User: My target is PNG1, an N-glycanase from the Fusarium fujikuroi species complex: MPFSRILSFQDDKWNNPEDSIGTFIGFLRGGRYRCWEAVGPARLAFSELSPDIKNCLETSNIPPADIVSWSIYMVGHTEENAAPEILICSTDSKTRKKLRKLIRDSKIMDKYPGIGLGDVSALPDRPVIRELP
My starting design is an 88-residue minibinder: MKWYGIEEEEFDSADEVLDFLEKRRKYVEENFKSPSLKKSAKFLLEEAKILRKQAKKLKKKAKKLGKKGQRYRVYMSNLPEEYPKKLR

This is the structural model for those sequences.
Amino acid sequence: MPFSRILSFQDDKWNNPEDSIGTFIGFLRGGRYRCWEAVGPARLAFSELSPDIKNCLETSNIPPADIVSWSIYMVGHTEENAAPEILICSTDSKTRKKLRKLIRDSKIMDKYPGIGLGDVSALPDRPVIRELP
Amino acid sequence: MKWYGIEEEEFDSADEVLDFLEKRRKYVEENFKSPSLKKSAKFLLEEAKILRKQAKKLKKKAKKLGKKGQRYRVYMSNLPEEYPKKLR
């Protein structure tokens, strides 16, 4: 049924990434991607998703093996093609991949289909203090 | 108990950040005492040390630049409100 494929493709983009791009933080994934602080609409979306993600993890049967963190960033090759991505951070690769799968299977991310879900061994430039305007 | 995650807090001065970080350090020392939490306590205390160094640098920067009312946002690991037995 090609109709459903077309609709899925159209729903996967984050609009107006320039409204959510904050301070440049650095590079991800071996330097292939640029990473910015997420602000504006993406930050607002994260404020809605983060409590649901926390609740999902706290009600799961998957115990934490180590400290787990997550946050949202704008990620892309350029500012024009950047998109928000929630990054799950743990030094244990097995743990962070299990948590990504758990969150994905929960359908929490369906509220904002343009927001990606990834994992890293360390969050970009964390821990950090940012000056506010 | 709540899972770890990110904690984002906004402050009206570098001194408020430093006071907060001291309270956070004390909380970890008082509540992460069990052998099973030793690795996590070490991580969180090191995180607080890194943030304290940054806050002191930002305080000096704000004073040097004559900036009054400079505000800050701190990004750090979330702390559980209660410890599960697995984390103690």
């Amino acid at each position: 049924m090609p109709f459903s494929r077309i609709l899925s493709f159209q729903d996967d983009k984050w609009n107006n990434p320039e409204d959510s791009i904050g301070t440049f933080i650095g590079f991800l994934r071996g330097g292939r991607y640029r990473c910015w602080e997420a602000v504006g609409p993406a930050r607002l979306a994260f404020s809605e998703l983060s409590p649901d993600i926390k609740n999902c993890l706290e009600t799961s049967n998957i115990p934490p093996a180590d400290i787990v963190s997550w946050s949202i960033y704008m990620v892309g090759h350029t500012e024009e093609n950047a998109a928000p991505e929630i990054l799950i951070c743990s030094t244990d690769s097995k743990t962070r991949k299990k948590l990504r799968k758990l969150i994905r299977d929960s359908k929490i991310m369906d509220k904002y289909p343009g927001i990606g879900l990834g994992d890293v061994s360390a969050l970009p430039d964390r821990p950090v203090i940012r000056e506010l305007p | 108990m709540k899972w770890y995650g990110i904690e984002e807090e906004e402050f009206d001065s570098a001194d408020e950040v430093l006071d907060f970080l001291e309270k956070r350090r004390k909380y970890v020392e008082e509540n992460f005492k069990s052998p099973s939490l030793k690795k996590s306590a070490k991580f969180l205390l090191e995180e607080a040390k890194i943030l304290r160094k940054q806050a002191k640098k930002l305080k000096k920067k704000a004073k040097k630049l004559g900036k009054k009312g400079q505000r800050y946002r701190v990004y750090m690991s979330n702390l559980p409100e209660e410890y599960p037995k697995k984390l103690r």
How does it sit?

Expert: The structures and outcomes here are all computed, not measured. The binder's first strand runs along target V68–S71, with binder W3 among target L57, I62, V68 and L99. Its second strand pairs with target V128–L132, and its second helix covers target I67 and R126–E131.

User: In the first trial, does G5P do anything to binding?

Expert: Not really, it's predicted to be neutral, so the parent sequence stays. Proline lacks an amide hydrogen, and this first-strand position loses its backbone hydrogen bond with target V68. Binder Y4 takes over that pairing and the proline rests against target K54 and W70, which may compensate.

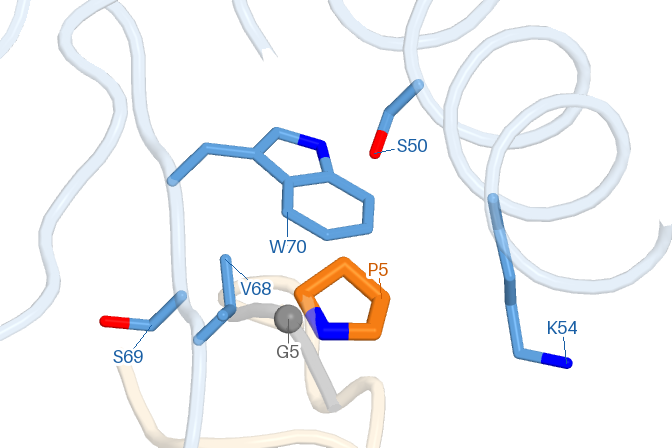
G5P near target K54, V68 and W70, with the old side chain gray, the new one orange and target residues blue. These views use one predicted model apiece and draw its polar contacts as dashes; the text counts only contacts that most of the models share.

User: Is W3Y worth pursuing?

Expert: Yes, it's predicted to bind far better and becomes the parent sequence. Tyrosine keeps tryptophan's contacts with target L57, E58, P64 and V68, gives up L99, and adds W70 and hydrogen bonds with K54 and I62. Binder K2 now pairs with target V68. The smaller ring plausibly lets the strand settle better.

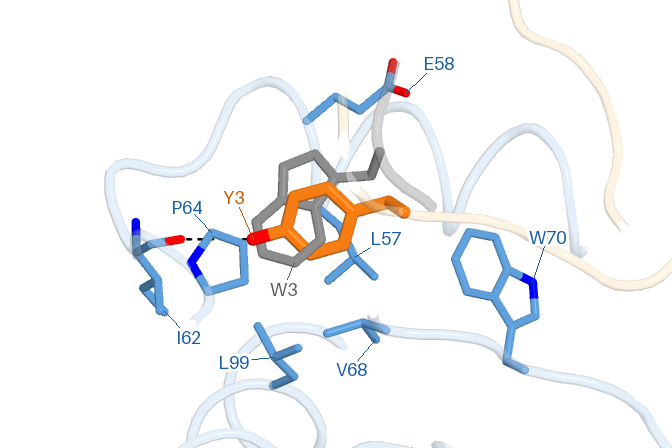
W3Y among target L57, E58, I62, P64, V68, W70 and L99.

User: I need something at least as good as the parent sequence. Does R71M clear that bar?

Expert: No, it falls far short in the prediction. In the loop before the binder's second strand, methionine keeps arginine's backbone bond and packing with target L132. The positive charge is gone, but the contacts don't explain the drop.

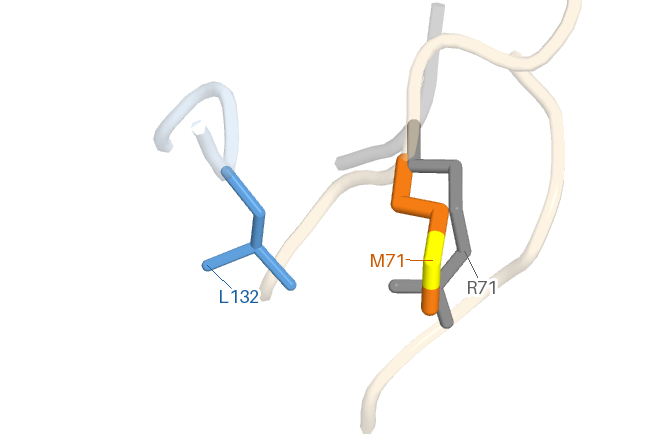
R71M beside target L132.

User: My colleague thinks E8Q binds more poorly than the parent sequence. Is that true?

Expert: No, it's expected to bind more strongly, making W3Y/E8Q the parent sequence. First-strand E8 formed a salt bridge with target R43 in the starting design, but merely leans on it after W3Y. Glutamine hardly reaches R43, while binder K39 gains a hydrogen bond to target A65's backbone. Shedding a charge that lacks a firm partner may help.

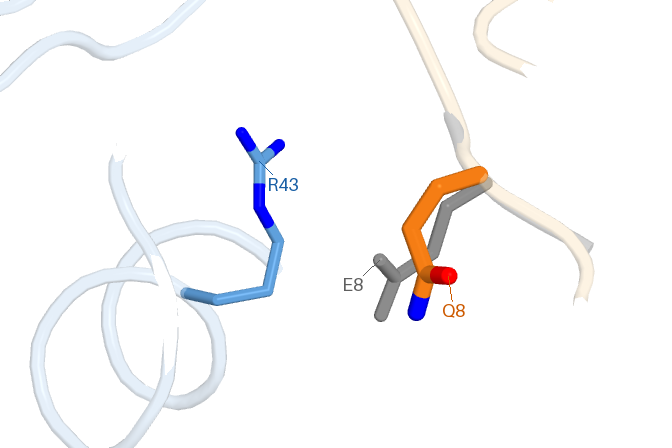
E8Q near target R43.

User: E10P: keep or toss?

Expert: Toss; predicted binding worsens sharply. Proline touches target L132 as glutamate did, but the binder shifts, and its K2 and Y3 lose hydrogen bonds with target V68 and I62. Proline's constrained backbone probably suits this strand position poorly.

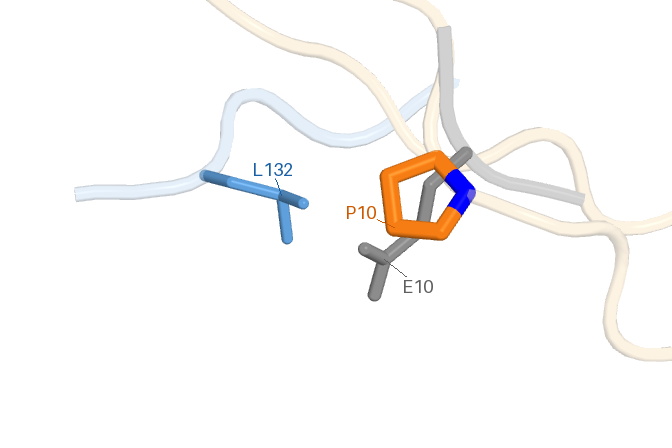
E10P beside target L132, with the old binder laid onto the new pose.

User: Does S40E affect binding?

Expert: Not noticeably in the model, so the parent sequence stands. Serine and glutamate both just graze target I67 from the binder's second helix, so the new charge seems to have little to act on.

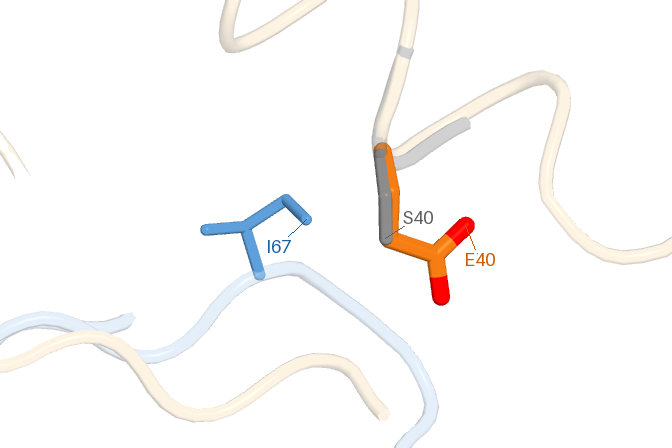
S40E near target I67.

User: Is R71I worth pursuing?

Expert: No, it's predicted to bind much worse. Like methionine, isoleucine preserves the backbone bond and packing with target L132. Two hydrophobic replacements faring badly suggest that arginine's charge or polarity matters, though no contact shows how.

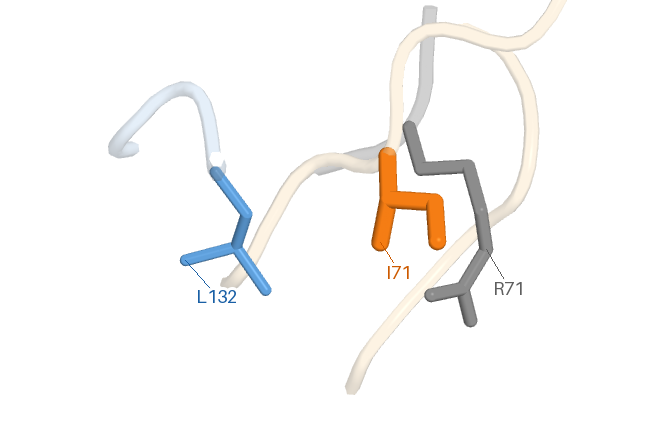
R71I beside target L132, with the old binder laid onto the new pose.

User: Does K39L at least equal the parent sequence?

Expert: Yes, it's a computed match, though it isn't carried forward. This second-helix position trades lysine's hydrogen bond to target A65 for leucine packing against target D66 and I67, apparently an even exchange.

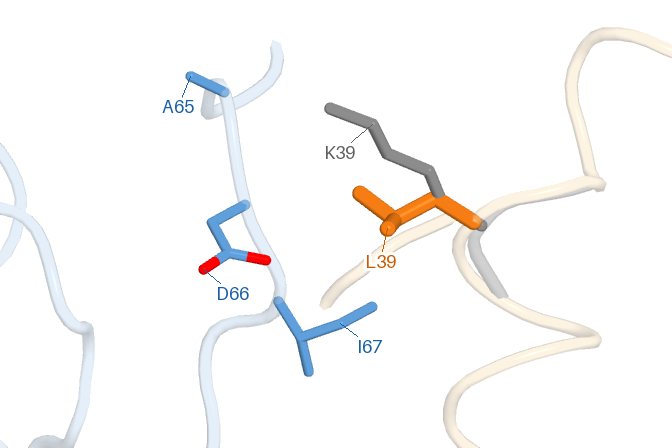
K39L near target A65, D66 and I67.

User: My colleague expects L51I to weaken binding. Do you agree?

Expert: Yes, the predicted loss is large. From the second helix, leucine lies across target P127, V128 and I129. Isoleucine misses V128, as does binder Q54 now. Branching closer to the backbone likely spoils the fit despite the equal size.

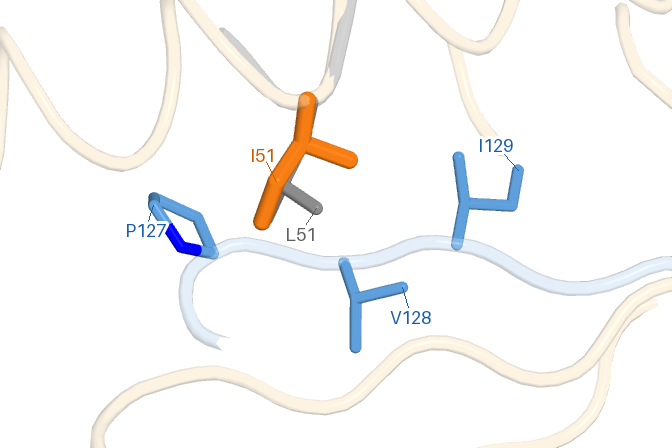
L51I against target P127, V128 and I129.

User: R73E: keep or toss?

Expert: Toss; modelled binding is far worse. The second strand still pairs with target R130 and touches L132, but arginine's salt bridge to target E37 disappears. Putting a negative charge near that glutamate is the likely cost.

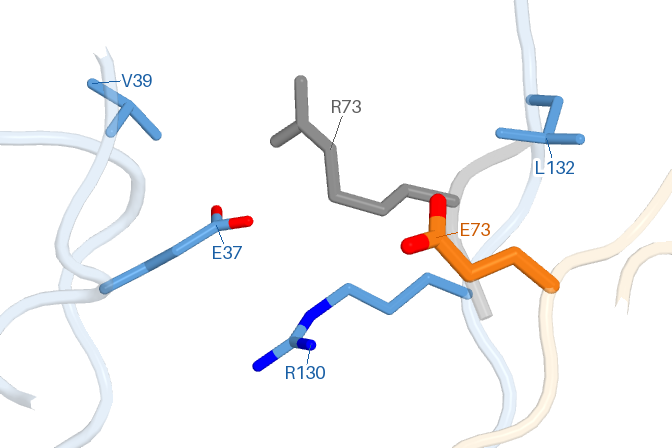
R73E near target E37, V39, R130 and L132.

User: Does K39S do anything to binding?

Expert: Not really, the prediction is about level, and the parent sequence stays. Serine loses lysine's bond to target A65 and only brushes target I67. Since it lacks leucine's packing too, neither interaction appears essential.

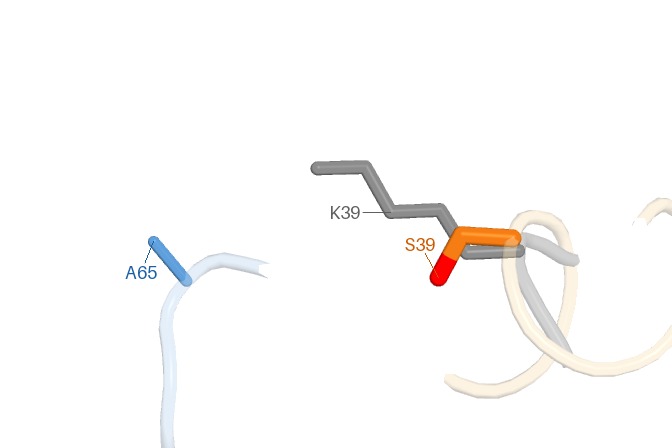
K39S near target A65.

User: Is I50W worth pursuing?

Expert: Not for binding, which is predicted to be essentially unchanged. Isoleucine in the second helix touches target P127; tryptophan also bonds to its backbone and reaches target R126. However, binder I6 and F43 lose their packing on R126, perhaps cancelling the gain.

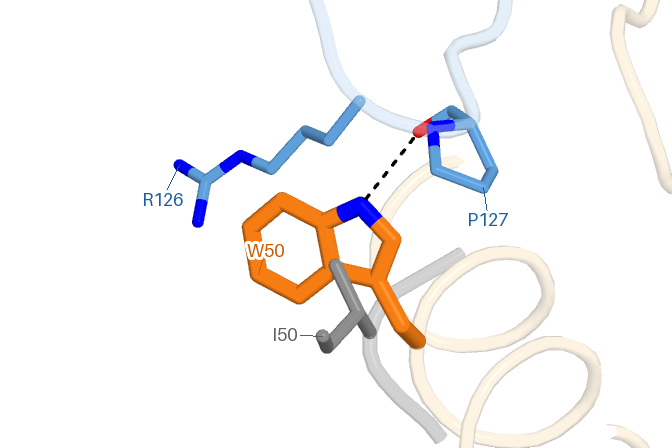
I50W beside target R126 and P127.

User: Does L51W clear the bar set by the parent sequence?

Expert: No, it's computed to fall well short. Tryptophan covers target P127, V128 and I129 as leucine does, but binder Y75 loses its backbone bond with V128. The extra bulk may pry the paired strands apart.

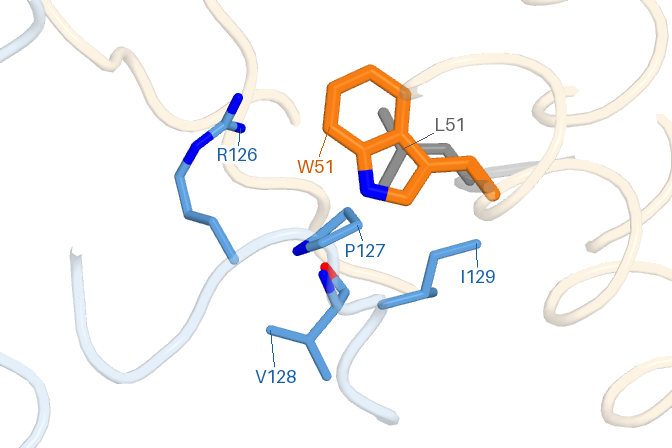
L51W against target R126, P127, V128 and I129.

User: Is my colleague right that I6F binds more poorly?

Expert: Yes, much more poorly by prediction. First-strand isoleucine pairs its backbone with target W70 and nestles against S71, L123 and R126. Phenylalanine keeps only a faint touch on R126, and binder E47 loses its salt bridge to that arginine. The rigid ring probably can't fit here.

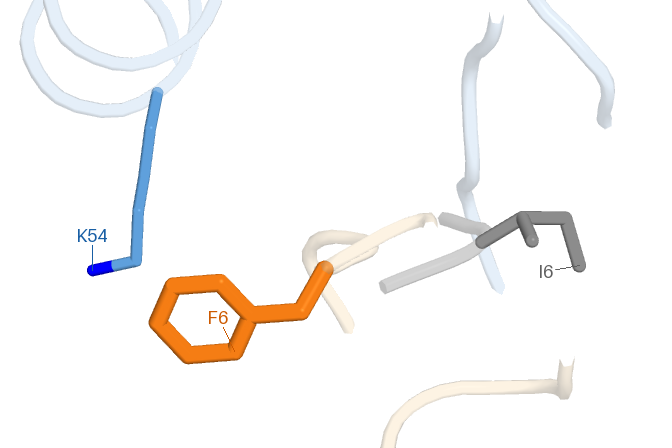
I6F with target K54, with the old binder laid onto the new pose.

User: Y75L: keep or toss?

Expert: Toss; expected binding drops steeply. Leucine retains the second strand's pairing and packing with target V128, but loses tyrosine's hydrogen bond to target E37 and its packing on E37 and R43. Either the ring's reach or its hydroxyl could be what matters.

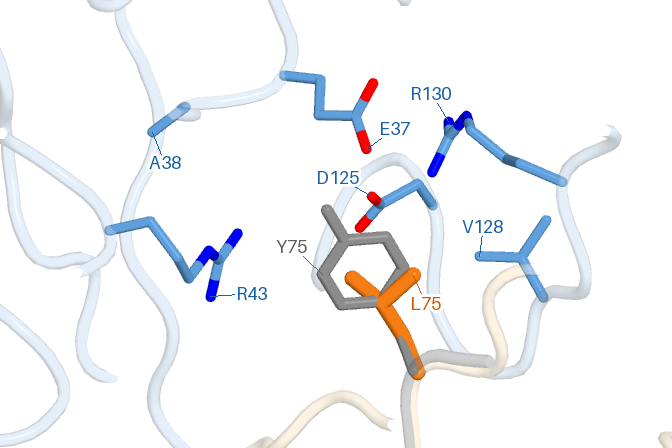
Y75L near target E37, R43 and V128.

User: Does Y3F change binding?

Expert: Not appreciably in the prediction, so tyrosine stays. Phenylalanine loses the hydrogen bond to target I62 but keeps the ring's packing and the backbone bond to target K54. This suggests that W3Y's benefit comes from ring size and shape rather than the hydroxyl.

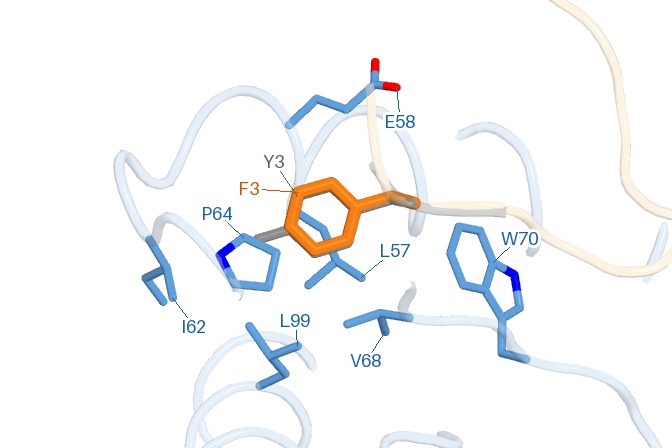
Y3F among target L57, E58, I62, P64, V68 and W70.

User: Is E10G worth pursuing?

Expert: No, it's predicted to bind far worse. Glycine loses steady contact with target L132, and the binder shifts, again breaking its K2 and Y3 bonds to target V68 and I62. Glycine and proline both tend to destabilize strands, so glutamate may serve mainly to preserve the strand's shape.

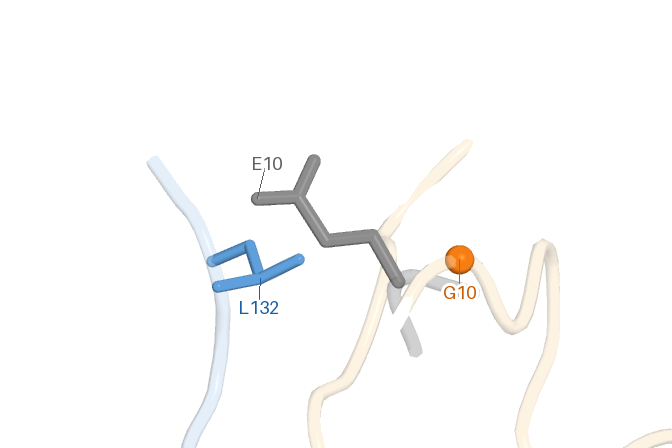
E10G near target L132, with the old binder laid onto the new pose.

User: Which design is best overall?

Expert: W3Y/E8Q, which has a confidently modelled interface and is predicted to bind far better than the starting design: MKYYGIEQEEFDSADEVLDFLEKRRKYVEENFKSPSLKKSAKFLLEEAKILRKQAKKLKKKAKKLGKKGQRYRVYMSNLPEEYPKKLR

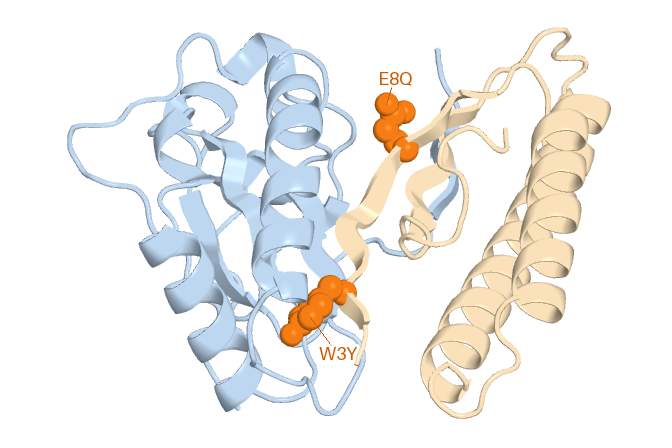
The final complex, with the target pale blue, the binder pale orange and the side chains that differ from the start as orange spheres.

User: What does this target want from a binder?

Expert: The predictions favor two well-paired binder strands, one along target V68–W70 and one along V128–L132, supported by closely fitting side chains. Binder position 3 prefers tyrosine or phenylalanine to tryptophan against target L57, P64, V68 and W70. Position 6 suits isoleucine beside target L123 and R126, and position 51 suits leucine over target P127–I129. Target E37 is best met by binder R73 and Y75. Arginine is also favored at binder position 71, and glutamine over glutamate at 8.

Binder positions 39, 40 and 50 tolerate the mutations tried, with no predicted gain. The predictions argue against proline or glycine at 10, phenylalanine at 6, isoleucine or tryptophan at 51, hydrophobic replacements at 71, a negative charge at 73 and leucine at 75.